Shaping a minibinder for a cofactor biosynthesis protein

The target is a dinitrogenase iron-molybdenum cofactor biosynthesis domain-containing protein, or possibly one domain of it. The site spans strands, a helix and nearby loops, and the binder is a helical miniprotein of 93 residues.

Target sequence: MRKPKQSLRNCQVSRFDPMNRIRIAIPTDDGINIFRRMLGRARKMFIYEIENGMQFKLIEKRNNPFAGTMQHLKTLDVYELISDCDIIISGNIGKKGIKRLRERGMELFFKKGNIQEALIDFIKEELQKDKDKL

Starting binder: DKADEKKLEKLVDKVAKKAKGKGISKKDLEALAKAFSDPGMTKYFIKYYEKLKKMLSPEAIAQKVKNGKMPPGDDIDAKLLLSSLENIKIALQ

The predicted pose of the binder on its target:
């Protein structure tokens, strides 16, 4: 395909929604760093909302009453805590947890360290990286 | 640790002075980003919150981009740092 060119009516113009909200759940114990161990052991889930791919805001601090052990039921209970989110950015998620969360429509990313740094990296890598212009 | 607080103070003062003069560079934004990610410095940034917010304000950055004193890519980095600053404040409450 020469395209080239207008690659076959990929209509990027009329598909653009100015209200691009993405909710991201991040497991953490200290509110500063991404939790390093299995997702279901984190004491808190911080909920961030990204608007327009340029701003991101901590909108909620959720306590995870099911922290402490790594079991299948705990993974599903963690999902219930964050089911309104589109994305999880976590340091670690068990193999069965990955499968179950993806089956429920969660998109999973793996990052370590400081939450703000990880969110900025995510925005630049996933939301601002556009090789095909409008 | 007092050494970490002193490092943060020096960085903030240096960048603030540049903000009044020739403007904040990409290296300055990178240094602030590193400080925001450093656990030893992050706990002290509340002390400098208002100063940092003023330097990274949308008005201050937009004016420098309009006047050609800051490349457009750097204003995006400043906006992301401002978001990060606000989030750290909320996280520490």
């Amino acid at each position: 395909m020469r395209k080239p060119k207008q690659s076959l009516r990929n209509c990027q113009v009329s598909r653009f929604d100015p209200m691009n909200r993405i909710r991201i759940a991040i497991p953490t114990d200290d509110g500063i760093n991404i939790f390093r161990r299995m997702l279901g052991r984190a004491r808190k889930m911080f909920i961030y909302e990204i608007e327009n791919g340029m701003q991101f805001k901590l909108i909620e601090k959720r306590n995870n009453p099911f922290a402490g052990t790594m079991q299948h039921l705990k993974t599903l209970d963690v999902y219930e805590l964050i089911s309104d989110c589109d994305i999880i950015i976590s340091g670690n998620i068990g193999k069965k947890g990955i499968k179950r969360l993806r089956e429920r429509g969660m998109e999973l990313f793996f990052k370590k360290g400081n939450i703000q740094e990880a969110l900025i990296d995510f925005i630049k890598e996933e939301l601002q990286k556009d090789k095909d212009k409008l | 640790d007092k050494a970490d607080e002193k490092k943060l103070e020096k960085l903030v003062d240096k960048v603030a002075k540049k903000a009044k003069g020739k403007g904040i560079s990409k290296k300055d934004l990178e240094a602030l980003a590193k400080a925001f990610s450093d656990p030893g410095m992050t706990k002290y940034f509340i002390k400098y919150y208002e100063k940092l917010k003023k330097m990274l304000s949308p008005e201050a950055i937009a004016q420098k981009v309009k006047n050609g004193k800051m490349p457009p890519g750097d204003d995006i980095d400043a906006k992301l740092l401002l978001s990060s600053l606000e989030n750290i404040k909320i996280a520490l409450q």

The target's strands contribute Phe46, Tyr48, Met54 through Leu58, and Lys61. Its helix offers greasy and polar side chains between Gln116 and Gln128, and its loops add Gly31, Ile32 and Asn114. The starting binder meets the site mainly with helix 5.

All structures and outcomes here are computed, not measured. Each variant is compared with the parent sequence, the best design so far. Substituted residues always belong to the binder, and the partners they touch belong to the target.

Problem: Binder Phe36 in helix 2 grazes target Asn114. In helix 5, Asp77 forms a salt bridge with Lys124, Ser84 rests on Gln116 and Leu92 brushes Ile32. How do F36K, D77N, S84G and L92M affect binding?

Solution: Very negatively, by prediction, so the parent sequence stays. No reliable complex emerges. Neutralizing the aspartate and putting flexible glycine in a helix may both contribute.

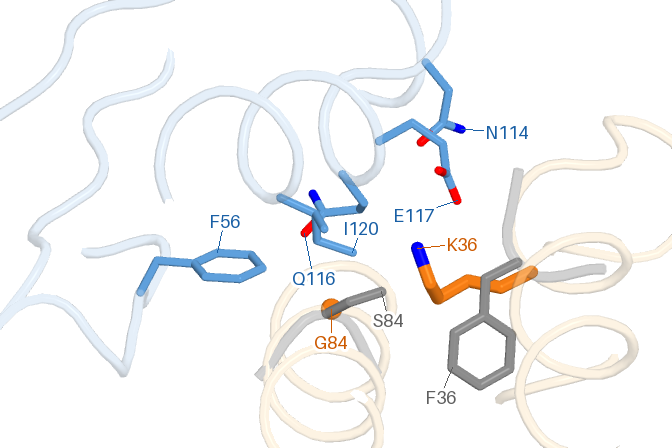
S84G and F36K near target Asn114 and Gln116, with old side chains gray, new ones orange and target residues blue. In every panel, a dashed line is a polar contact in that particular model; the discussion ignores those that don't recur across predictions.

Problem: Along helix 5, Ile76 touches target Met54, Ile88 touches Gln116, and the Ala91 backbone hydrogen-bonds to Lys61. What would you expect from I76L, I88L and A91D?

Solution: Expect much weaker binding. The binder cannot be placed with confidence. Aspartate is the sharpest chemical change, but any of the three could be responsible.

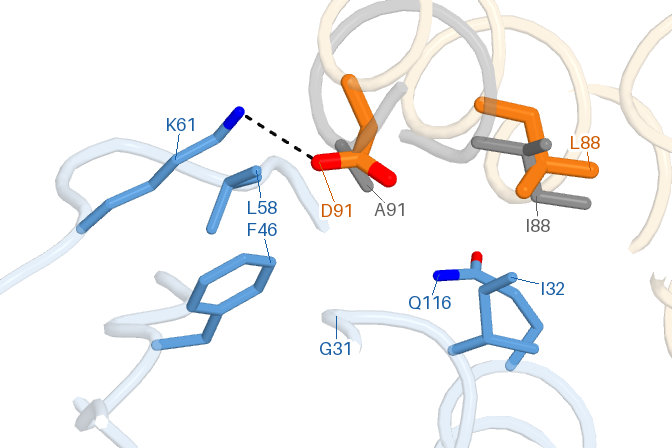
A91D and I88L near target Ile32, Lys61 and Gln116.

Problem: Binder Asn87, in helix 5, hydrogen-bonds to target Gln116 and the backbone of Phe56 and Leu58. Ile76 meets Met54, and Ile90 meets Leu58. Are I76F, N87Q and I90L good or bad news?

Solution: Very bad news for predicted binding. Phe76 reaches further, to Lys124 and Gln128, but Gln87 keeps only the Leu58 hydrogen bond and Leu90 leaves Leu58. Binder Leu80 also loses Met54 and Phe56. Glutamine may be too long to match the strand's backbone.

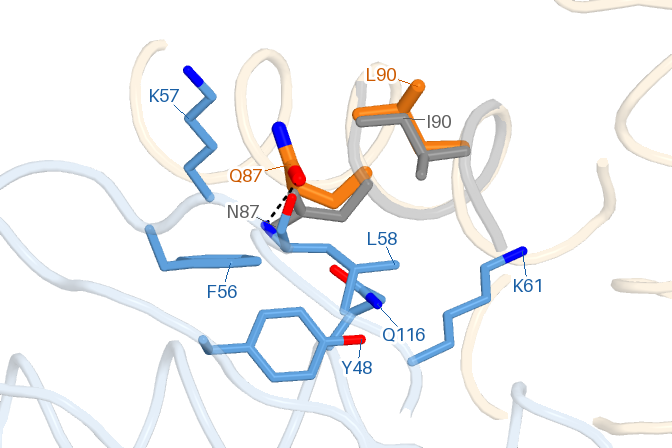
N87Q and I90L beside target Phe56, Leu58 and Lys61.

Problem: Leu80 of helix 5 nestles among target Met54, Phe56, Ile120, Ile123 and Lys124. Ile88 meets Gln116, while Phe36 and Leu92 graze Asn114 and Ile32. What is the impact of F36Q, L80E, I88F and L92V?

Solution: The predicted impact is strongly negative, with no convincing bound arrangement. Burying glutamate's charge in a greasy pocket is a likely cost.

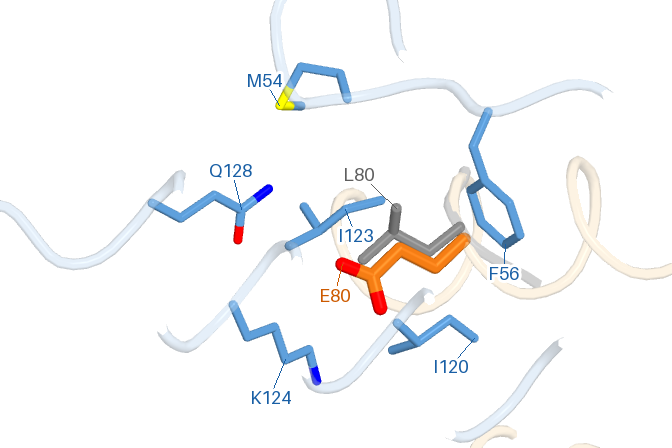
L80E laid onto the parent's pose, among target Met54, Phe56, Ile120 and Ile123.

Problem: Binder Asp4 in helix 1 and Ala33 in helix 2 have no steady partners, while Ser37 touches target Asn114. What should happen with D4A, A33K and S37A?

Solution: Expect stronger binding, and this variant becomes the parent sequence. Lys33 lies against Glu117 and Ile120 and forms a salt bridge with Asp121, while Ala37 touches Asn114 and Glu117. Lysine's long carbon chain and positive tip plausibly suit this partly greasy, acidic helix, though its effect is not isolated.

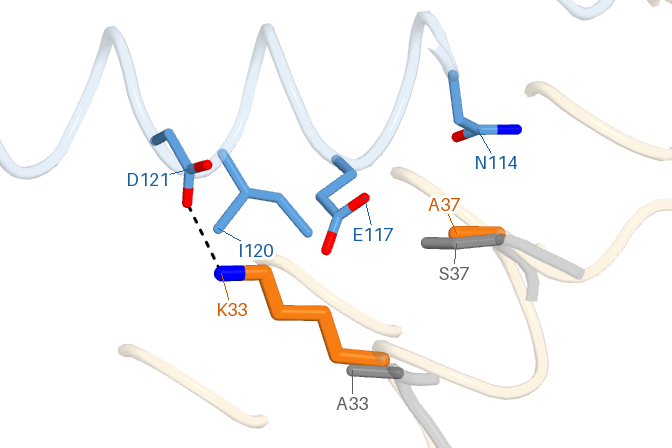
S37A and A33K facing target Asn114, Glu117, Ile120 and Asp121.

Problem: Binder Lys33 now pairs with target Asp121. Leu81 skims Ile120, Ile88 meets Gln116, and Ala91 lightly touches the area around Gly31. Do K33E, L81S, I88M and A91V help or hurt?

Solution: They hurt predicted binding badly. Met88 keeps Gln116 and Val91 presses on Gly31, but Ser81 has no steady partner and Glu33 retains only Ile120. The target's Glu117 and Asp121 probably repel the reversed charge.

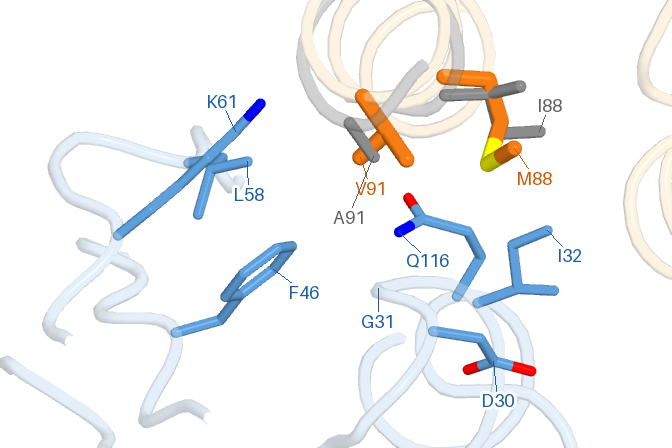
A91V and I88M near target Gly31, Ile32 and Gln116.

Problem: Binder Leu80 fills the greasy pocket, Ser83 and Asn87 hydrogen-bond to the target strand's backbone, and Ile90 leans on Leu58. How would you describe the effect of L80K, S83A, N87S and I90K?

Solution: Severely negative, in the prediction. No trustworthy docking remains, perhaps because the pocket receives a charge just as the hydroxyl of Ser83 disappears.

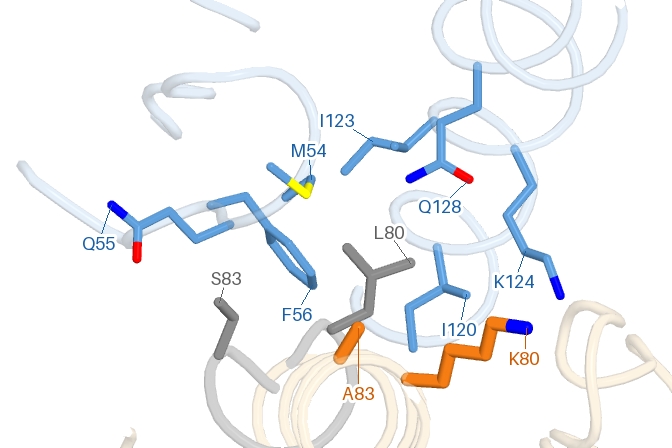
L80K and S83A laid onto the parent's pose, near target Met54, Phe56 and Ile120.

Problem: Thr42 in helix 3 brushes target Ile32, Ser83 bonds to the Phe56 backbone, and Ser84 touches Gln116. What would you expect from T42V, S83N and S84A?

Solution: Expect weaker binding. Yet Val42 settles against Ile32, Asn83 keeps the backbone bond and adds Gln55, and Ala84 holds Gln116. These contacts do not explain the decline.

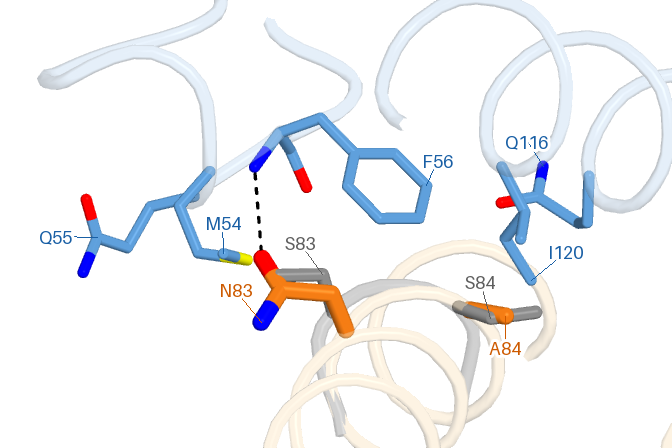
S83N and S84A beside target Gln55, Phe56 and Gln116.

Problem: Binder Lys33 pairs with target Asp121, Phe36 grazes Asn114, Leu80 occupies the pocket and Ser83 bonds to Phe56. What kind of news are K33A, F36L, L80K and S83A?

Solution: Very bad news, computationally, with no dependable complex. The alanines cannot make the old salt bridge or side-chain hydrogen bond, and lysine probably suits the pocket poorly.

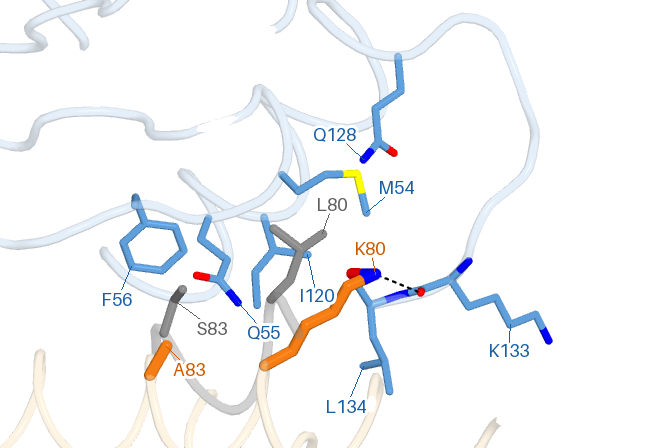
L80K and S83A with target Met54, Phe56 and Ile120.

Problem: Phe45 in helix 3 has no steady target partner, Leu81 skims Ile120, and Ser84 and Ile88 both meet Gln116. How do F45L, L81I, S84A and I88L affect binding?

Solution: Positively, by prediction, and all four enter the parent sequence. Leu45, Ile81 and Ala84 behave much like their predecessors, while Leu88 trades Gln116 for a light touch on Ile32. Binder Phe36 gains a backbone hydrogen bond to Asn114 and contact with Gln116, and Leu92 settles onto Ile32, although Ala37 and Asn87 lose some packing.

Subtle repacking may seat the helices better. S84A and I88L each appeared in a rejected variant, so a poor combination need not condemn every member.

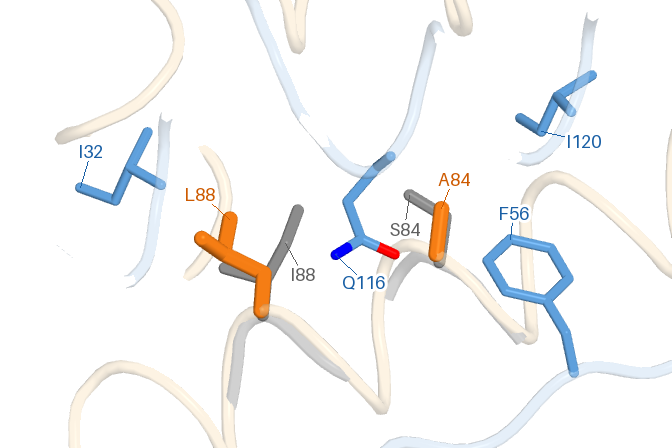
S84A and I88L near target Ile32, Phe56 and Gln116.

Problem: Binder Ile76 grazes target Met54 and Gln128, Leu80 fills the pocket, and Ile90 contacts Leu58 and Lys61. What should follow from I76V, L80A and I90K?

Solution: Expect far weaker binding. Val76 and Lys90 preserve the old contacts, but Ala80 reaches only Ile120. An underfilled pocket is the likeliest explanation.

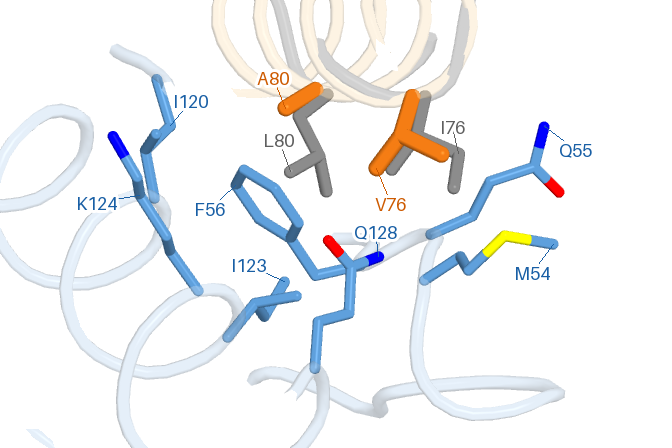
L80A and I76V near target Met54, Phe56, Ile120 and Gln128.

Problem: Binder Ala37 lightly touches target Asn114 and Glu117, Ala84 sits against Gln116, and Leu92 against Ile32. Are A37R, A84M and L92F good or bad news?

Solution: Very bad news for modelled binding. Arg37 gains a salt bridge with Glu117, Met84 reaches Phe56 and Phe92 keeps Ile32. However, the binder shifts, and its Lys33 loses Glu117, Ile120 and Asp121. The added bulk may prevent the earlier close fit.

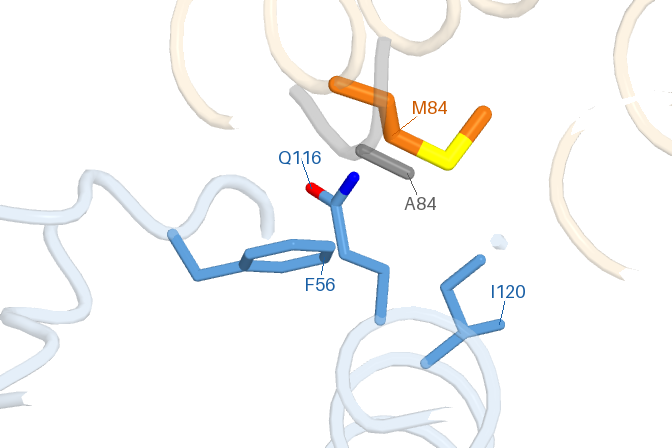
A84M among target Phe56, Gln116 and Ile120.

Problem: Binder Lys33 pairs with target Asp121, Phe36 contacts Asn114 and Gln116, Thr42 brushes Ile32, and Ala84 meets Gln116. What is the impact of K33Q, F36N, T42Y and A84H?

Solution: The predicted impact is strongly negative. Tyr42 and His84 make hydrogen bonds to Asn114 and Gln116, respectively, but Gln33 lacks the salt bridge and Asn36 has no steady partner. Binder Leu80 loses Met54, Ile123 and Lys124, suggesting that histidine, one turn away, may pry it outward.

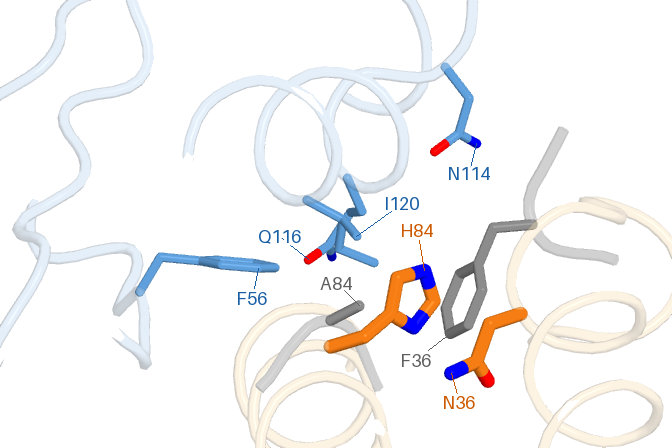
A84H and F36N near target Phe56, Asn114 and Gln116.

Problem: Lys34 in helix 2 forms a salt bridge with target Glu117, Leu80 spans the pocket, and Ile90 leans on Leu58. What would you expect from K34R, L80V and I90M?

Solution: Expect weaker binding. Arg34 loses the salt bridge, Val80 keeps only Phe56 and Ile120, and Met90 leaves Leu58. Each substitution preserves charge or greasiness, so shape and reach probably matter too.

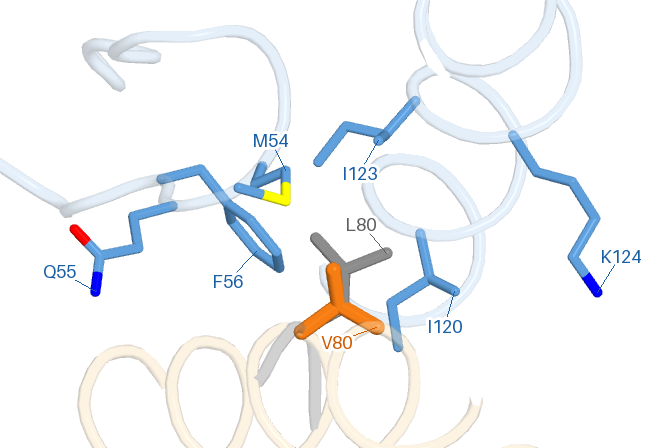
L80V among target Met54, Phe56, Ile120 and Ile123.

Problem: Binder Ile81 skims target Ile120, Asn87 bonds to the strand and Gln116, and Leu92 rests on Ile32. Do I81V, N87F and L92W help or hurt?

Solution: They are predicted to hurt greatly, leaving the binder's placement uncertain. Phenylalanine cannot supply asparagine's hydrogen bonds, and both large rings may crowd the interface.

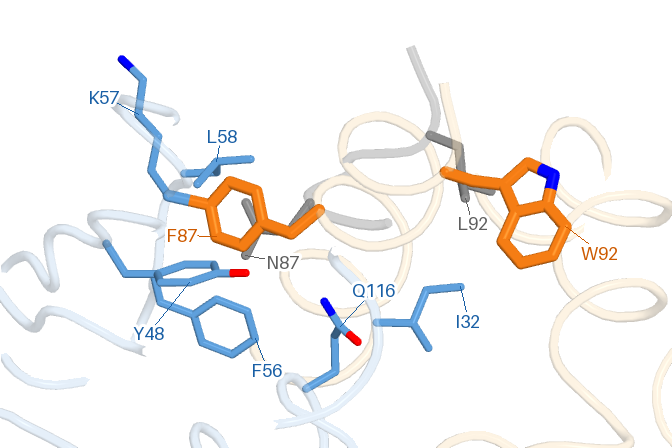
N87F and L92W near target Ile32, Phe56 and Leu58.

Problem: Binder Lys33 and Lys34 pair with target Asp121 and Glu117, Leu80 fills the pocket, and the Ala91 backbone bonds to Lys61. How do K33I, K34Q, L80I and A91V affect binding?

Solution: Negatively, by prediction. Both salt bridges vanish, Ile80 holds only Phe56 and Ile120, and Val91 trades Lys61 for Gly31. Binder Ile90 also loses Leu58 and Lys61. Lost charge pairing and poorer fit probably outweigh packing gained elsewhere.

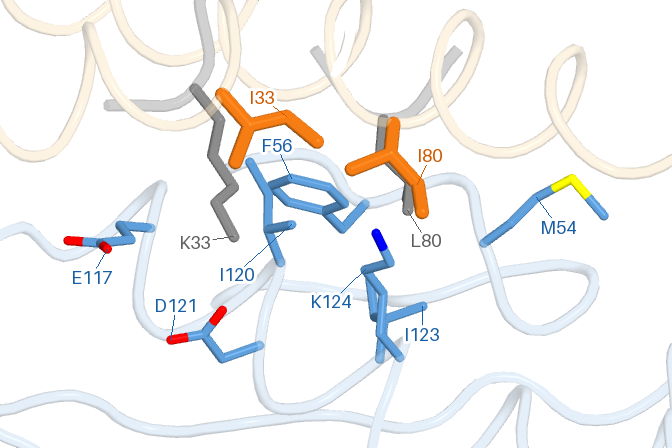
L80I and K33I near target Phe56, Ile120 and Asp121.

Problem: Binder Lys34 pairs with target Glu117, Phe36 meets Asn114 and Gln116, Leu80 sits in the pocket, and Asn87 grips the strand. What should happen with K34N, F36Y, L80I and N87S?

Solution: Expect weaker binding. Tyr36 adds Ile120, and binder Lys33 takes over the Glu117 salt bridge as Asn34 disengages. Ile80 loses Phe56 and Lys124. Ser87 keeps the strand hydrogen bonds but misses Tyr48, Lys57 and Gln116, so it may be too small to replace asparagine fully.

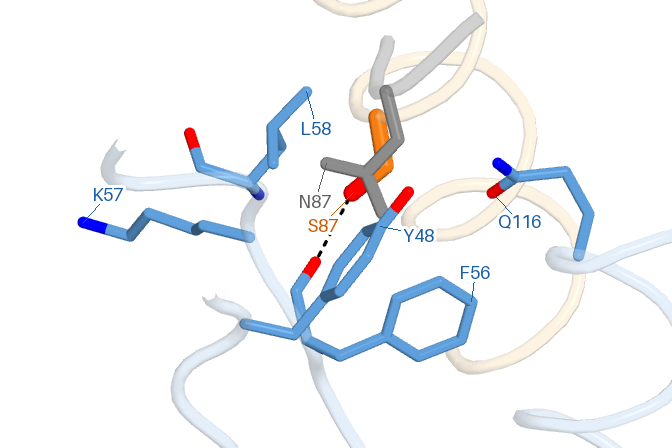
N87S beside target Tyr48, Phe56, Leu58 and Gln116.

Problem: Binder Ile76 grazes target Met54 and Gln128, Ala84 meets Gln116, Leu88 brushes Ile32, and the backbone of terminal Gln93 bonds to Lys61. What kind of news are I76L, A84E, L88Y and Q93L?

Solution: Very bad news for predicted binding, with no credible docked structure. Glutamate may be too large for position 84, consistent with the methionine and histidine variants.

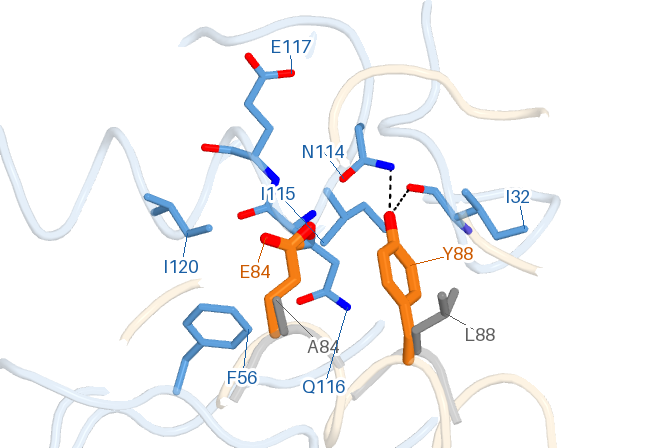
A84E and L88Y near target Ile32, Phe56 and Gln116.

Problem: Binder Lys34 pairs with target Glu117, Phe36 engages Asn114 and Gln116, and Ile76 skims Met54 and Gln128. How would you describe the effect of K34E, F36T and I76L?

Solution: Strongly negative, in the prediction. Leu76 sits more snugly on its partners, but Glu34 disengages, Thr36 only grazes Asn114, and binder Lys33 loses Glu117. Charge repulsion and the missing aromatic ring plausibly loosen helix 2.

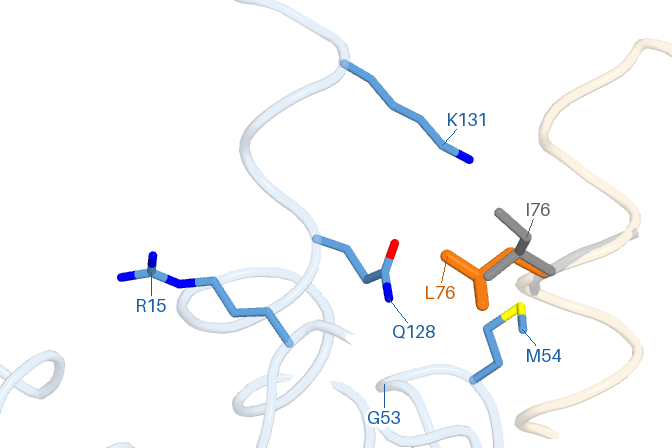
I76L beside target Met54 and Gln128.

The best design overall carries D4A, A33K, S37A, F45L, L81I, S84A and I88L. It is predicted to bind far better than the starting binder, with a confidently modelled interface.

Final binder: DKAAEKKLEKLVDKVAKKAKGKGISKKDLEALKKAFADPGMTKYLIKYYEKLKKMLSPEAIAQKVKNGKMPPGDDIDAKLILSALENLKIALQ

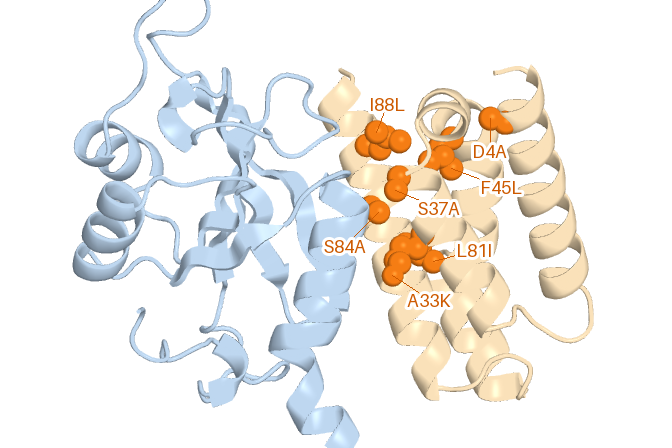
The final complex, with the target pale blue, the binder pale orange and side chains that differ from the start as orange spheres.

What does this target want? Because the substitutions come in groups, lessons about single positions are inferences. On binder helix 5, the predictions favor leucine at 80 to fill the greasy pocket, serine at 83 and asparagine at 87 to hydrogen-bond to the target strand, and a small residue such as alanine at 84. Around them, Asp77 pairs with target Lys124, greasy Ile90 and Leu92 cover Leu58 and Ile32, and the binder's terminal backbone bonds to Lys61.

On helix 2, the predictions favor lysines at 33 and 34, facing target Asp121 and Glu117, and phenylalanine at 36 against Gln116. They argue against negative charge at 33 or 34, charged, shorter or differently branched side chains at 80, bulk at 84, and replacing Asn87. New contacts at the edge seem a poor trade for loosening these anchors.